Designing a minibinder against ribosomal protein bL9

A phenylalanine, set on a strand between a glutamate and a proline, marks this site on large ribosomal subunit protein bL9 from Actinomycetota. A loop carrying another glutamate leads into the strand, and a helix runs alongside.

Target sequence: MKVILRSDVNGVGKRGDVCDVADGYARNYLMPKGLAMKATAGAGSQAMAMRRSRDAKDATARAAATAIASKLVPTRISIAVRAGAEGKLFGSVTTTDIVEAVEAQTGIELDRRQLHLTEPIRTVGEHSVAARLHPEVEFPISLDIVAQ

Starting 65-residue minibinder: SGDGMSEAEFRRRARIFMRLLRAPAADGAPRDALERFYRMYRSKLRSPRRRRELERLFEEVLAAQ

Computed backbone of the complex, before any changes:
């Protein structure tokens, strides 16, 4: 059965895609859940409108993410922490700490889920954290971890 | 290619990469930060052709600094 997806469905496709799926899967899961609709003669115009809306929304999100990145890439974010011997922190700097520091110093509100640390930050000095604000907009934020 | 990235998506990312590296700053971005950004983006590419193109773009940014 051919269906038009109303939402992104993992392993099937994205909103606005025309997919050929098993009849039972369409009738018993996708359509009852509002995730797809039957691909009828009139549905082609609705599919095009959904794809256009999806693409416009994605382009808008990408532009907003790029604007934020253009402000953050050249910026060094300072985080003052308590440190013990030889510049070792008593704990670690978390993504929550970074989000708070970015907002305090730049006014930019990030979500901690947009940040990815490969390893915990446990020393003073220069560090970075990966930020992914959009699938196509990923960049490092430069951090300066200083002893308080 | 093995990247899972369309050619259109690669070109969009490359334009964004160049725009971000060339963003105005009082003293320019530190070289270590630029190199870190380059390595992060390069790690997303498996195609030797795309890696070579990215390296060329990065060298252009460094030369203009």
């Amino acid at each position: 059965m051919k269906v038009i997806l109303r939402s992104d469905v993992n392993g099937v496709g994205k909103r606005g895609d025309v997919c050929d799926v098993a009849d039972g899967y369409a009738r018993n899961y996708l359509m009852p859940k509002g995730l797809a609709m039957k691909a009828t003669a009139g549905a082609g115009s609705q599919a095009m409108a959904m794809r256009r809306s999806r693409d416009a929304k994605d382009a808008t999100a990408r532009a907003a993410a790029t604007a934020i990145a253009s402000k953050l890439v050249p910026t060094r974010i300072s985080i003052a922490v308590r440190a013990g011997a030889e510049g070792k922190l008593f704990g670690s700097v978390t993504t929550t700490d970074i989000v708070e520091a970015v907002e305090a110093q730049t006014g930019i509100e990030l979500d901690r889920r947009q940040l990815h640390l490969t390893e915990p930050i446990r020393t003073v000095g220069e560090h970075s954290v990966a930020a992914r604000l959009h699938p196509e907009v990923e960049f490092p934020i430069s951090l300066d971890i200083v002893a308080q | 290619s093995g990247d899972g990235m369309s050619e259109a998506e690669f070109r969009r990312r490359a334009r964004i990469f160049m725009r971000l590296l060339r963003a105005p700053a009082a003293d320019g971005a530190p070289r270590d930060a630029l190199e870190r950004f380059y390595r992060m983006y390069r790690s997303k590419l498996r195609s030797p052709r795309r890696r070579r193109e990215l390296e060329r773009l990065f060298e252009e940014v460094l030369a203009a600094q």

All structures and effects on binding described here come from computation, and none has been measured.

At the start, the binder's first helix lies against target Arg62, Ala69, Ser70 and Val73 and reaches the loop at Pro135 and Glu136. Its second helix covers target Glu138, Phe139 and Pro140. Every edit is to the binder, and each mutant is made from and compared with the incumbent, the best design so far.

Binder Arg13, in the first helix, hydrogen-bonds to the backbone of target Pro135 and rests against Glu136. What does R13H do?

Predicted binding is much weaker, and the mutant has no reliable pose. Histidine is shorter and mostly uncharged, so it probably cannot match arginine's reach toward this acidic loop.

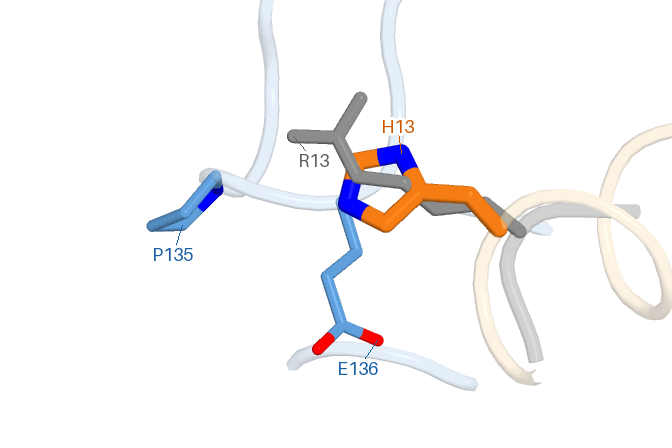
R13H beside target Pro135 and Glu136, with the old side chain in gray, the new one in orange and target residues in blue. Dashes in these pictures mark polar contacts in a single prediction; the discussion ignores those that don't recur across predictions.

Further along that helix, binder Arg19 only grazes target Thr66. How does R19N fare?

It weakens predicted binding. Asn19 makes no lasting contact with the target, and binder Glu9 stops packing against target Glu136. The old contact alone explains little, but asparagine's poor fit to helices may contribute.

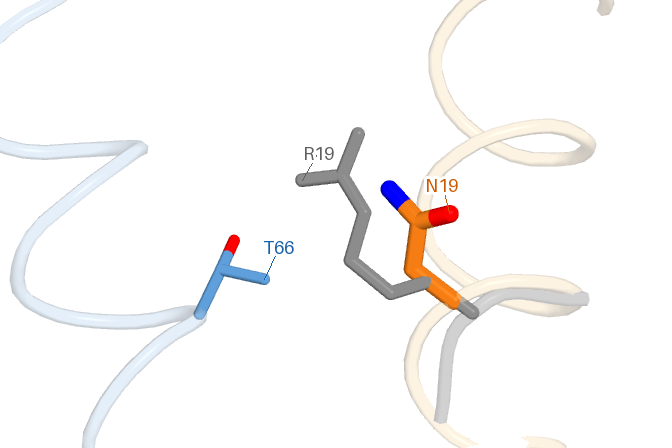
R19N near target Thr66.

Binder Pro24, late in the first helix, brushes target Pro74. What follows from P24M?

Predicted binding is stronger, and this mutant becomes the incumbent. Met24 lies against target Ser70 and Val73, binder Leu20 gains target Thr66, and binder Pro30 meets target Pro74. Binder Glu9 no longer sits by the like-charged target Glu136, though binder Arg13 loses its backbone hydrogen bond. A flexible, nonpolar side chain seems to cover surface that proline cannot reach.

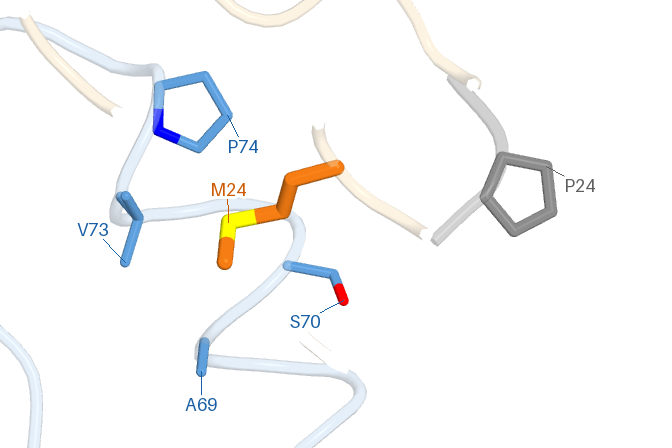
P24M with target Ala69, Ser70, Val73 and Pro74, the old binder laid onto the new pose.

In the second helix, binder Phe37 nestles against target Val73, Phe139 and Pro140. What happens when F37Y adds a hydroxyl?

The result is weaker predicted binding. Tyr37 keeps target Phe139 and Pro140 but loses Val73, and binder Pro30 leaves target Pro74. The hydroxyl likely sits awkwardly on this nonpolar patch.

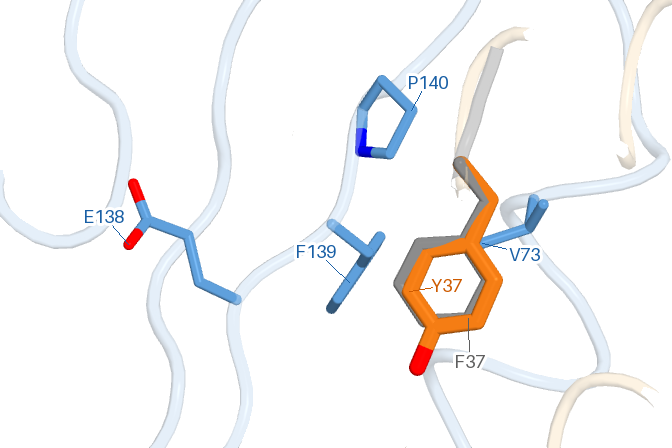
F37Y among target Val73, Glu138, Phe139 and Pro140.

How does F37H do, replacing the same ring against target Val73, Phe139 and Pro140?

Predicted binding becomes far weaker, with no dependable placement of the binder. Histidine's ring is smaller and more polar, and presumably gives up much of phenylalanine's hydrophobic packing.

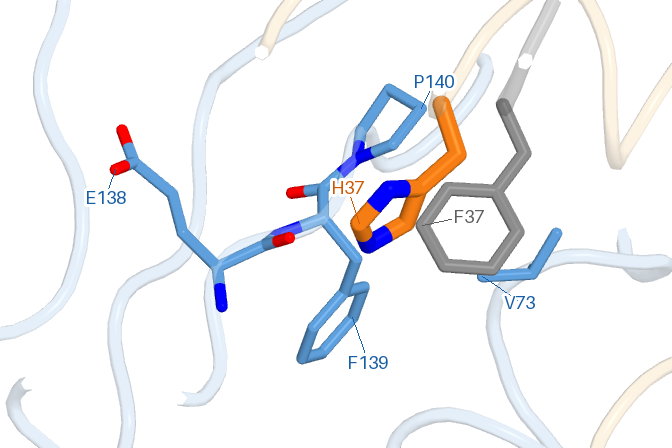
F37H among target Val73, Glu138, Phe139 and Pro140.

Binder Ala29, in the loop between the first two helices, touches target Pro74. What comes of A29F?

This mutant has weaker predicted binding. It adopts a different pose, with Phe29 against target Thr66 and Ser70. The large ring may not fit where alanine sits, and its new contacts apparently do not repay the rearrangement.

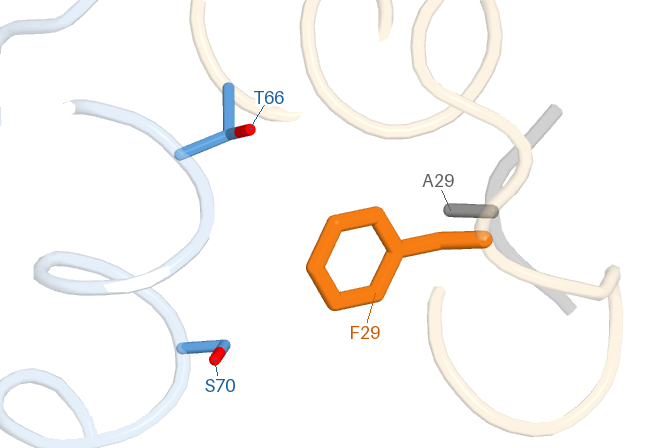
A29F with target Thr66 and Ser70, the old binder laid onto the new pose.

Binder Met24 rests on target Ser70 and Val73. What is the effect of M24Q, which puts in a polar side chain of similar length?

Predicted binding weakens. Gln24 keeps only Val73, binder Leu20 loses target Thr66 and Ala69, and binder Arg12 loses its salt bridge to target Glu136. New salt bridges join binder Arg13 and Arg19 to target Glu138 and Glu136 respectively, and binder Asp27 hydrogen-bonds to target Ser70. These polar gains seem too little to replace the lost packing.

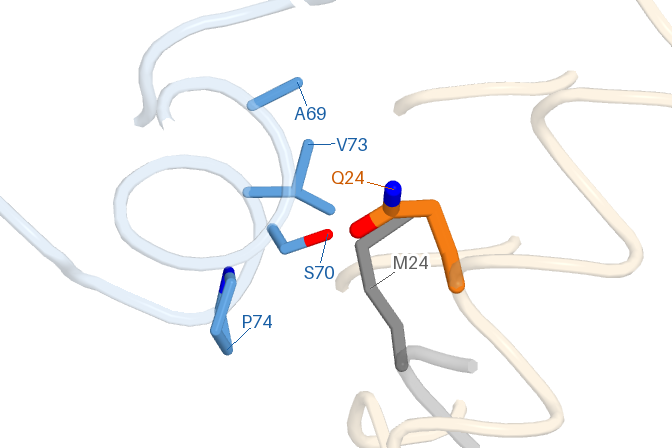
M24Q beside target Ala69, Ser70, Val73 and Pro74.

Binder Leu20, in the first helix, lies across target Thr66, Ala69 and Ser70. How does the complex respond to L20Y?

Predicted binding is much weaker, and no convincing pose emerges. These small target residues let the helices approach closely, probably leaving little room for a long ring with a polar tip.

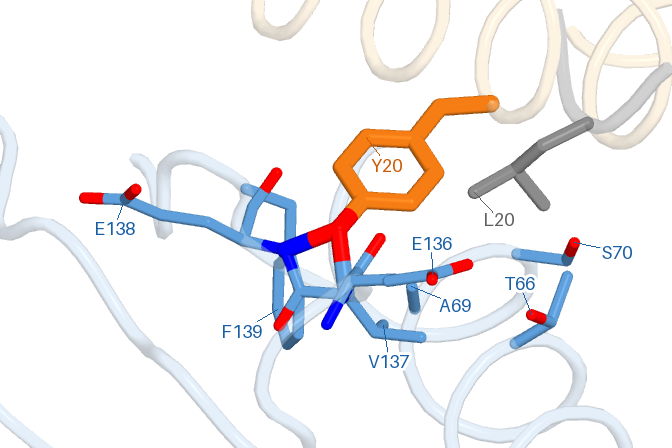
L20Y with target Thr66, Ala69, Ser70 and Glu136 through Phe139.

One turn earlier, binder Ile16 leans on target Glu136. What does I16N bring?

It brings weaker predicted binding. Asn16 still touches Glu136, but the salt bridge to that glutamate passes from binder Arg12 to Arg19, which also nears the positive target Arg62. Binder Leu20 trades target Ala69 for Val137. Isoleucine's nonpolar bulk may help seat the whole helix.

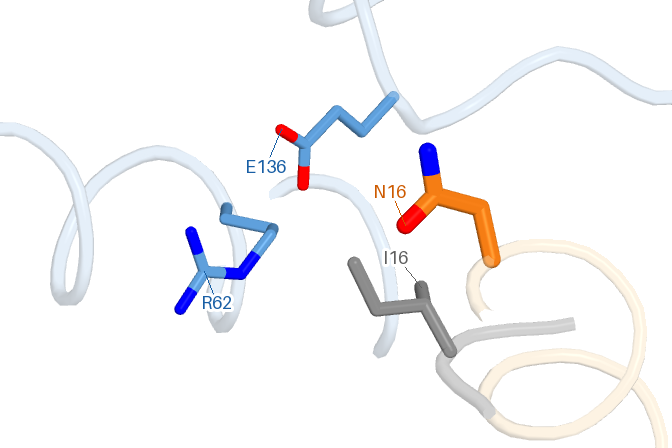
I16N near target Arg62 and Glu136.

Binder Arg12, also in the first helix, forms a salt bridge with target Glu136. Where does R12Y leave the design?

Its predicted binding is far weaker. Tyr12 hydrogen-bonds to Glu136, while binder Leu20, Met24 and Met40 lose target Ala69, Ser70 and Ala130 respectively, and binder Arg19 approaches target Arg62. A neutral hydrogen bond appears to be a poor substitute for the charge pair.

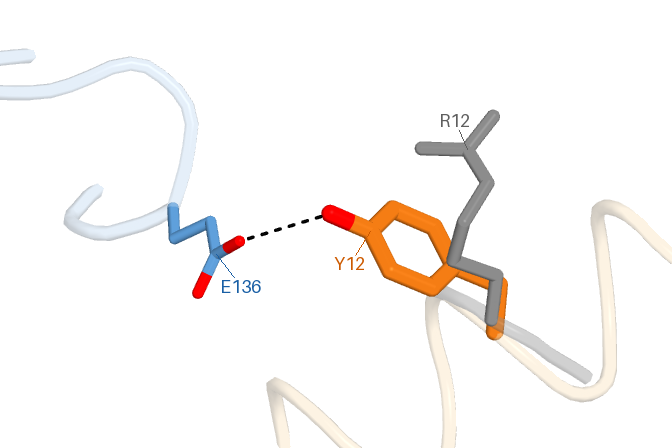
R12Y with target Glu136, the old binder laid onto the new pose.

Binder Ala33, early in the second helix, sits against target Val73. What does A33E do?

The edit makes predicted binding much weaker and leaves the pose uncertain. Glutamate would bring both bulk and charge against a nonpolar residue, and either could be costly.

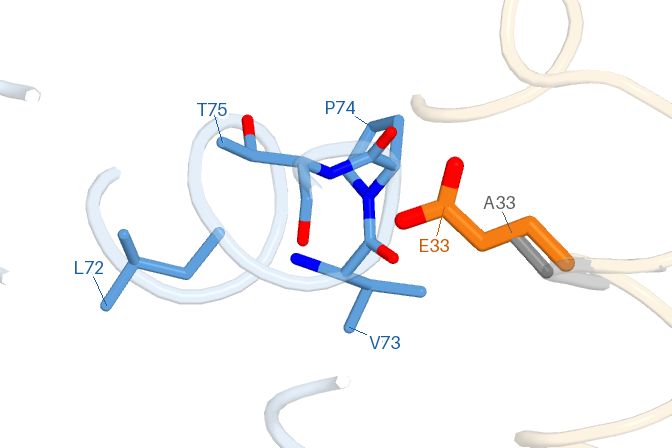
A33E laid onto the incumbent's pose, with target Leu72, Val73, Pro74 and Thr75.

What about A33L, which replaces that alanine with a larger nonpolar residue facing target Val73?

Predicted binding is again much weaker, without a trustworthy pose. Since charged and nonpolar replacements both do badly, size is the likelier problem: there may be room for little more than a methyl group.

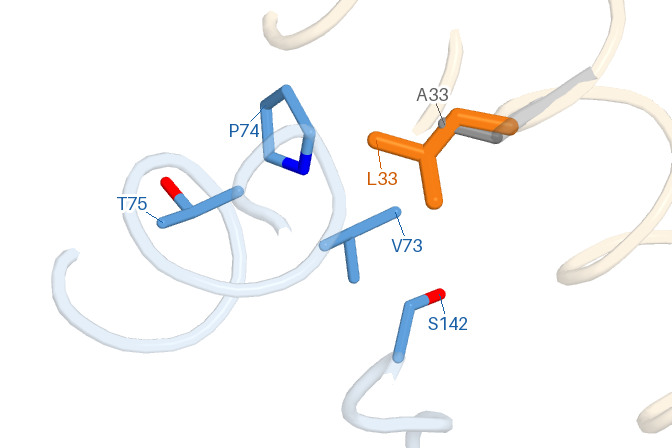
A33L laid onto the incumbent's pose, with target Val73, Pro74, Thr75 and Ser142.

Back at binder Leu20 and its contacts with target Thr66, Ala69 and Ser70, how does L20F compare?

Predicted binding is weaker. Phe20 keeps those contacts, but binder Ile16 loses target Glu136 and binder Met24 loses target Ser70. The ring may lift its neighbors away, and tyrosine's extra hydroxyl could explain the larger penalty of L20Y.

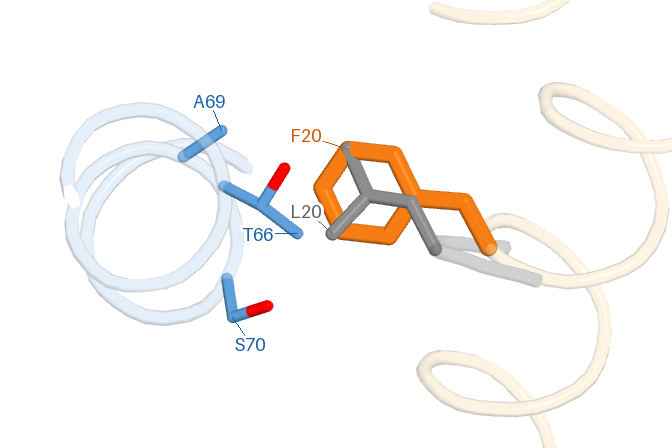
L20F against target Thr66, Ala69 and Ser70.

Binder Met40, in the second helix, stretches over target Ala130, Glu138, Phe139 and Pro140. What results from M40V?

Far weaker predicted binding results, and the binder cannot be placed with confidence. Valine is short and branches next to the backbone, so it likely falls short of the strand while also suiting the helix less well.

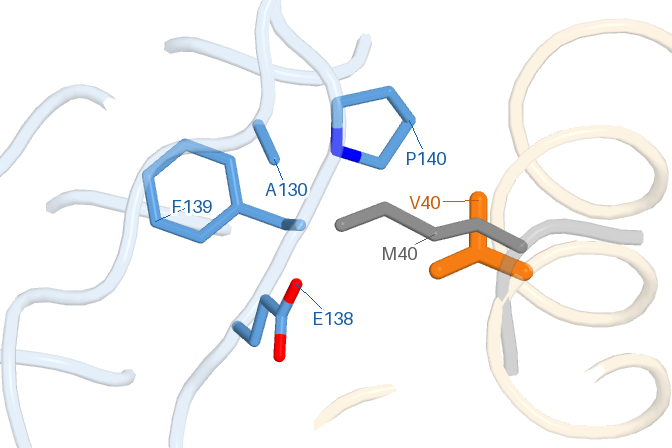
M40V with target Ala130, Glu138, Phe139 and Pro140.

Binder Asp27, at the end of the first helix, has no persistent contact with the target. What does D27G change?

Predicted binding strengthens, so the incumbent now carries P24M/D27G. Gly27 just skims target Pro74, and the pose shifts. Binder Arg12 gains packing with target Arg62 and binder Ile16 with target Val137, while binder Glu9 returns near target Glu136. Binder Leu20, Met24 and Pro30 give up target Thr66, Ser70 and Pro74 respectively. This mixed exchange does not clearly explain the gain; glycine may let the helix end more comfortably.

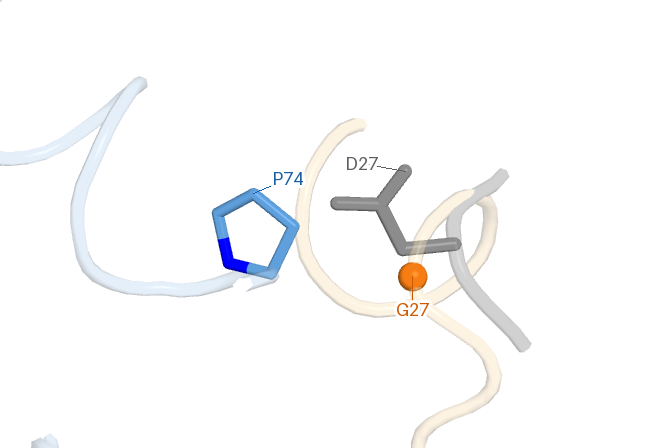
D27G with target Pro74, the old binder laid onto the new pose.

In this pose, binder Met40 lies against target Glu138. How does M40L turn out?

Predicted binding is stronger, making P24M/D27G/M40L the incumbent. Leu40 touches the same glutamate and no other contact changes, so the contacts offer no explanation. Leucine is less flexible than methionine, yet longer and better suited to helices than valine, which could account for both results here.

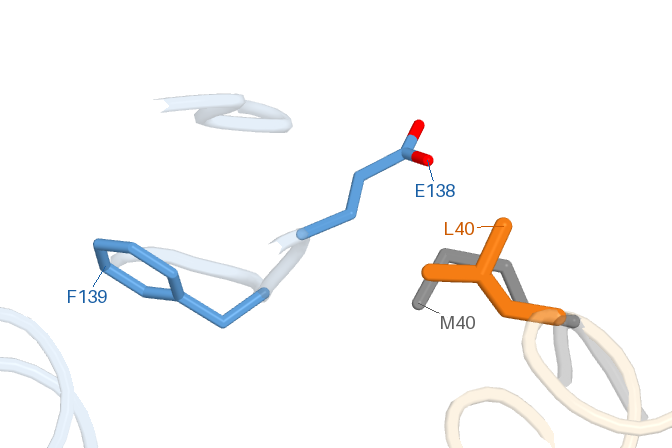
M40L beside target Glu138 and Phe139.

Binder Phe37 now contacts target Phe139 and Pro140. What does F37Y do in this setting?

As before, predicted binding is weaker. Tyr37 keeps both contacts and hydrogen-bonds to the backbone of target Glu138. Binder Arg13 regains its bond to target Pro135, and binder Leu20 gains target Val73 and Phe139. However, binder Tyr41 loses its hydrogen bonds to the backbone of target Glu136 and Glu138, and binder Ile16 leaves Glu136. The new hydroxyl may displace a better-placed one on Tyr41.

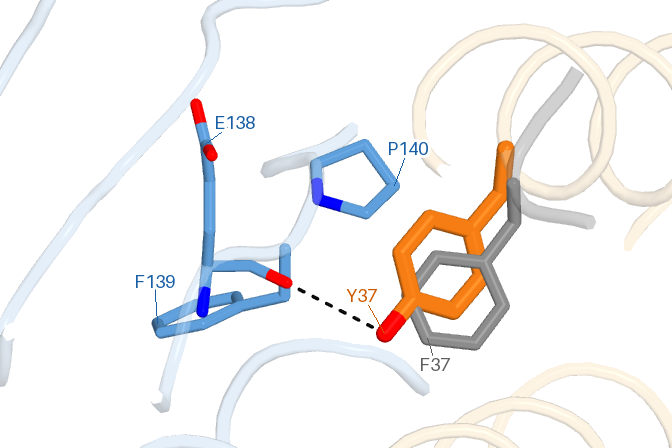
F37Y with target Glu138, Phe139 and Pro140.

Binder Ile16 now touches target Arg62, Glu136 and Val137. What is the consequence of I16A?

Predicted binding is far weaker. Ala16 retains only Glu136 and the pose shifts, drawing binder Arg12 away from target Arg62. Binder Arg19 nears that arginine and pairs with target Glu136, while binder Leu20 gains target Thr66. Together with I16N, this suggests that the position needs a sizable nonpolar side chain.

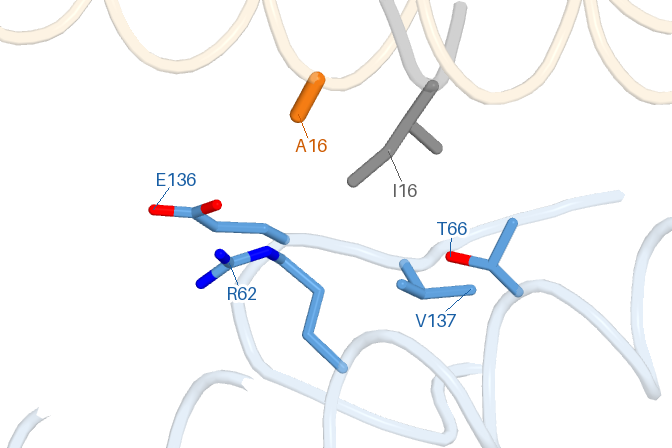
I16A with target Arg62, Thr66, Glu136 and Val137.

Binder Gly27 makes only glancing contact with target Pro74. How does G27H fare?

This mutant's predicted binding is much weaker. The binder takes a different pose, with His27 against target Ala67 and Ser70. Glycine outdoes both aspartate and histidine here, perhaps because the incumbent's arrangement depends on its small size or backbone freedom.

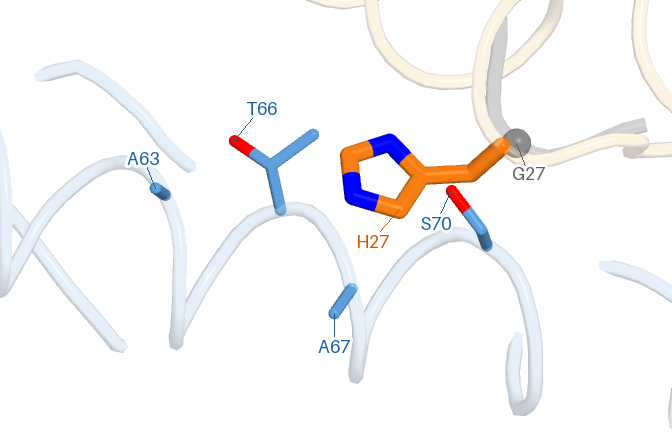
G27H with target Ala63, Thr66, Ala67 and Ser70, the old binder laid onto the new pose.

The best design overall is P24M/D27G/M40L. Its predicted binding is much stronger than that of the start, and its interface is modelled with confidence.

Final sequence: SGDGMSEAEFRRRARIFMRLLRAMAAGGAPRDALERFYRLYRSKLRSPRRRRELERLFEEVLAAQ

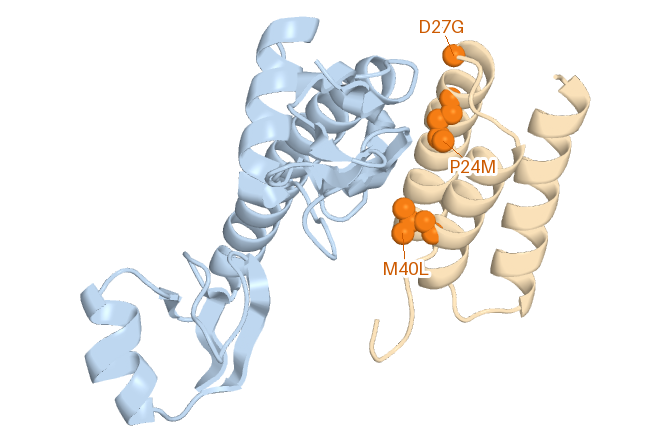
The whole final complex, with the target in pale blue, the binder in pale orange and the side chains changed by P24M/D27G/M40L as orange spheres.

On the binder's first helix, the predictions favor a ridge of aliphatic side chains: Ile16 against target Arg62, Glu136 and Val137, Leu20 against target Ala69 and Ser70, and Met24 against target Val73 and Pro140. They also favor arginines beside that ridge. Binder Arg12 pairs with target Glu136, binder Arg13 lies against the same glutamate, and binder Arg19 touches target Thr66 and hydrogen-bonds to Ser70.

On the second helix, they favor Phe37 over target Phe139 and Pro140, and Leu40 against target Glu138. Binder Tyr41 bonds to the target backbone and binder Lys44 pairs with target Glu138, although no edit tests either. Around the turn between the helices, the preference is for small residues: binder Gly27, Ala29 and Ala33.

The predictions argue against bulk near that turn, aromatic rings at binder position 20, polar replacements at 16, 24 or 37, short side chains at 16 or 40, and replacing the arginines at 12, 13 or 19. A new hydrogen bond or salt bridge is no assurance of stronger predicted binding here when it comes at the expense of existing contacts.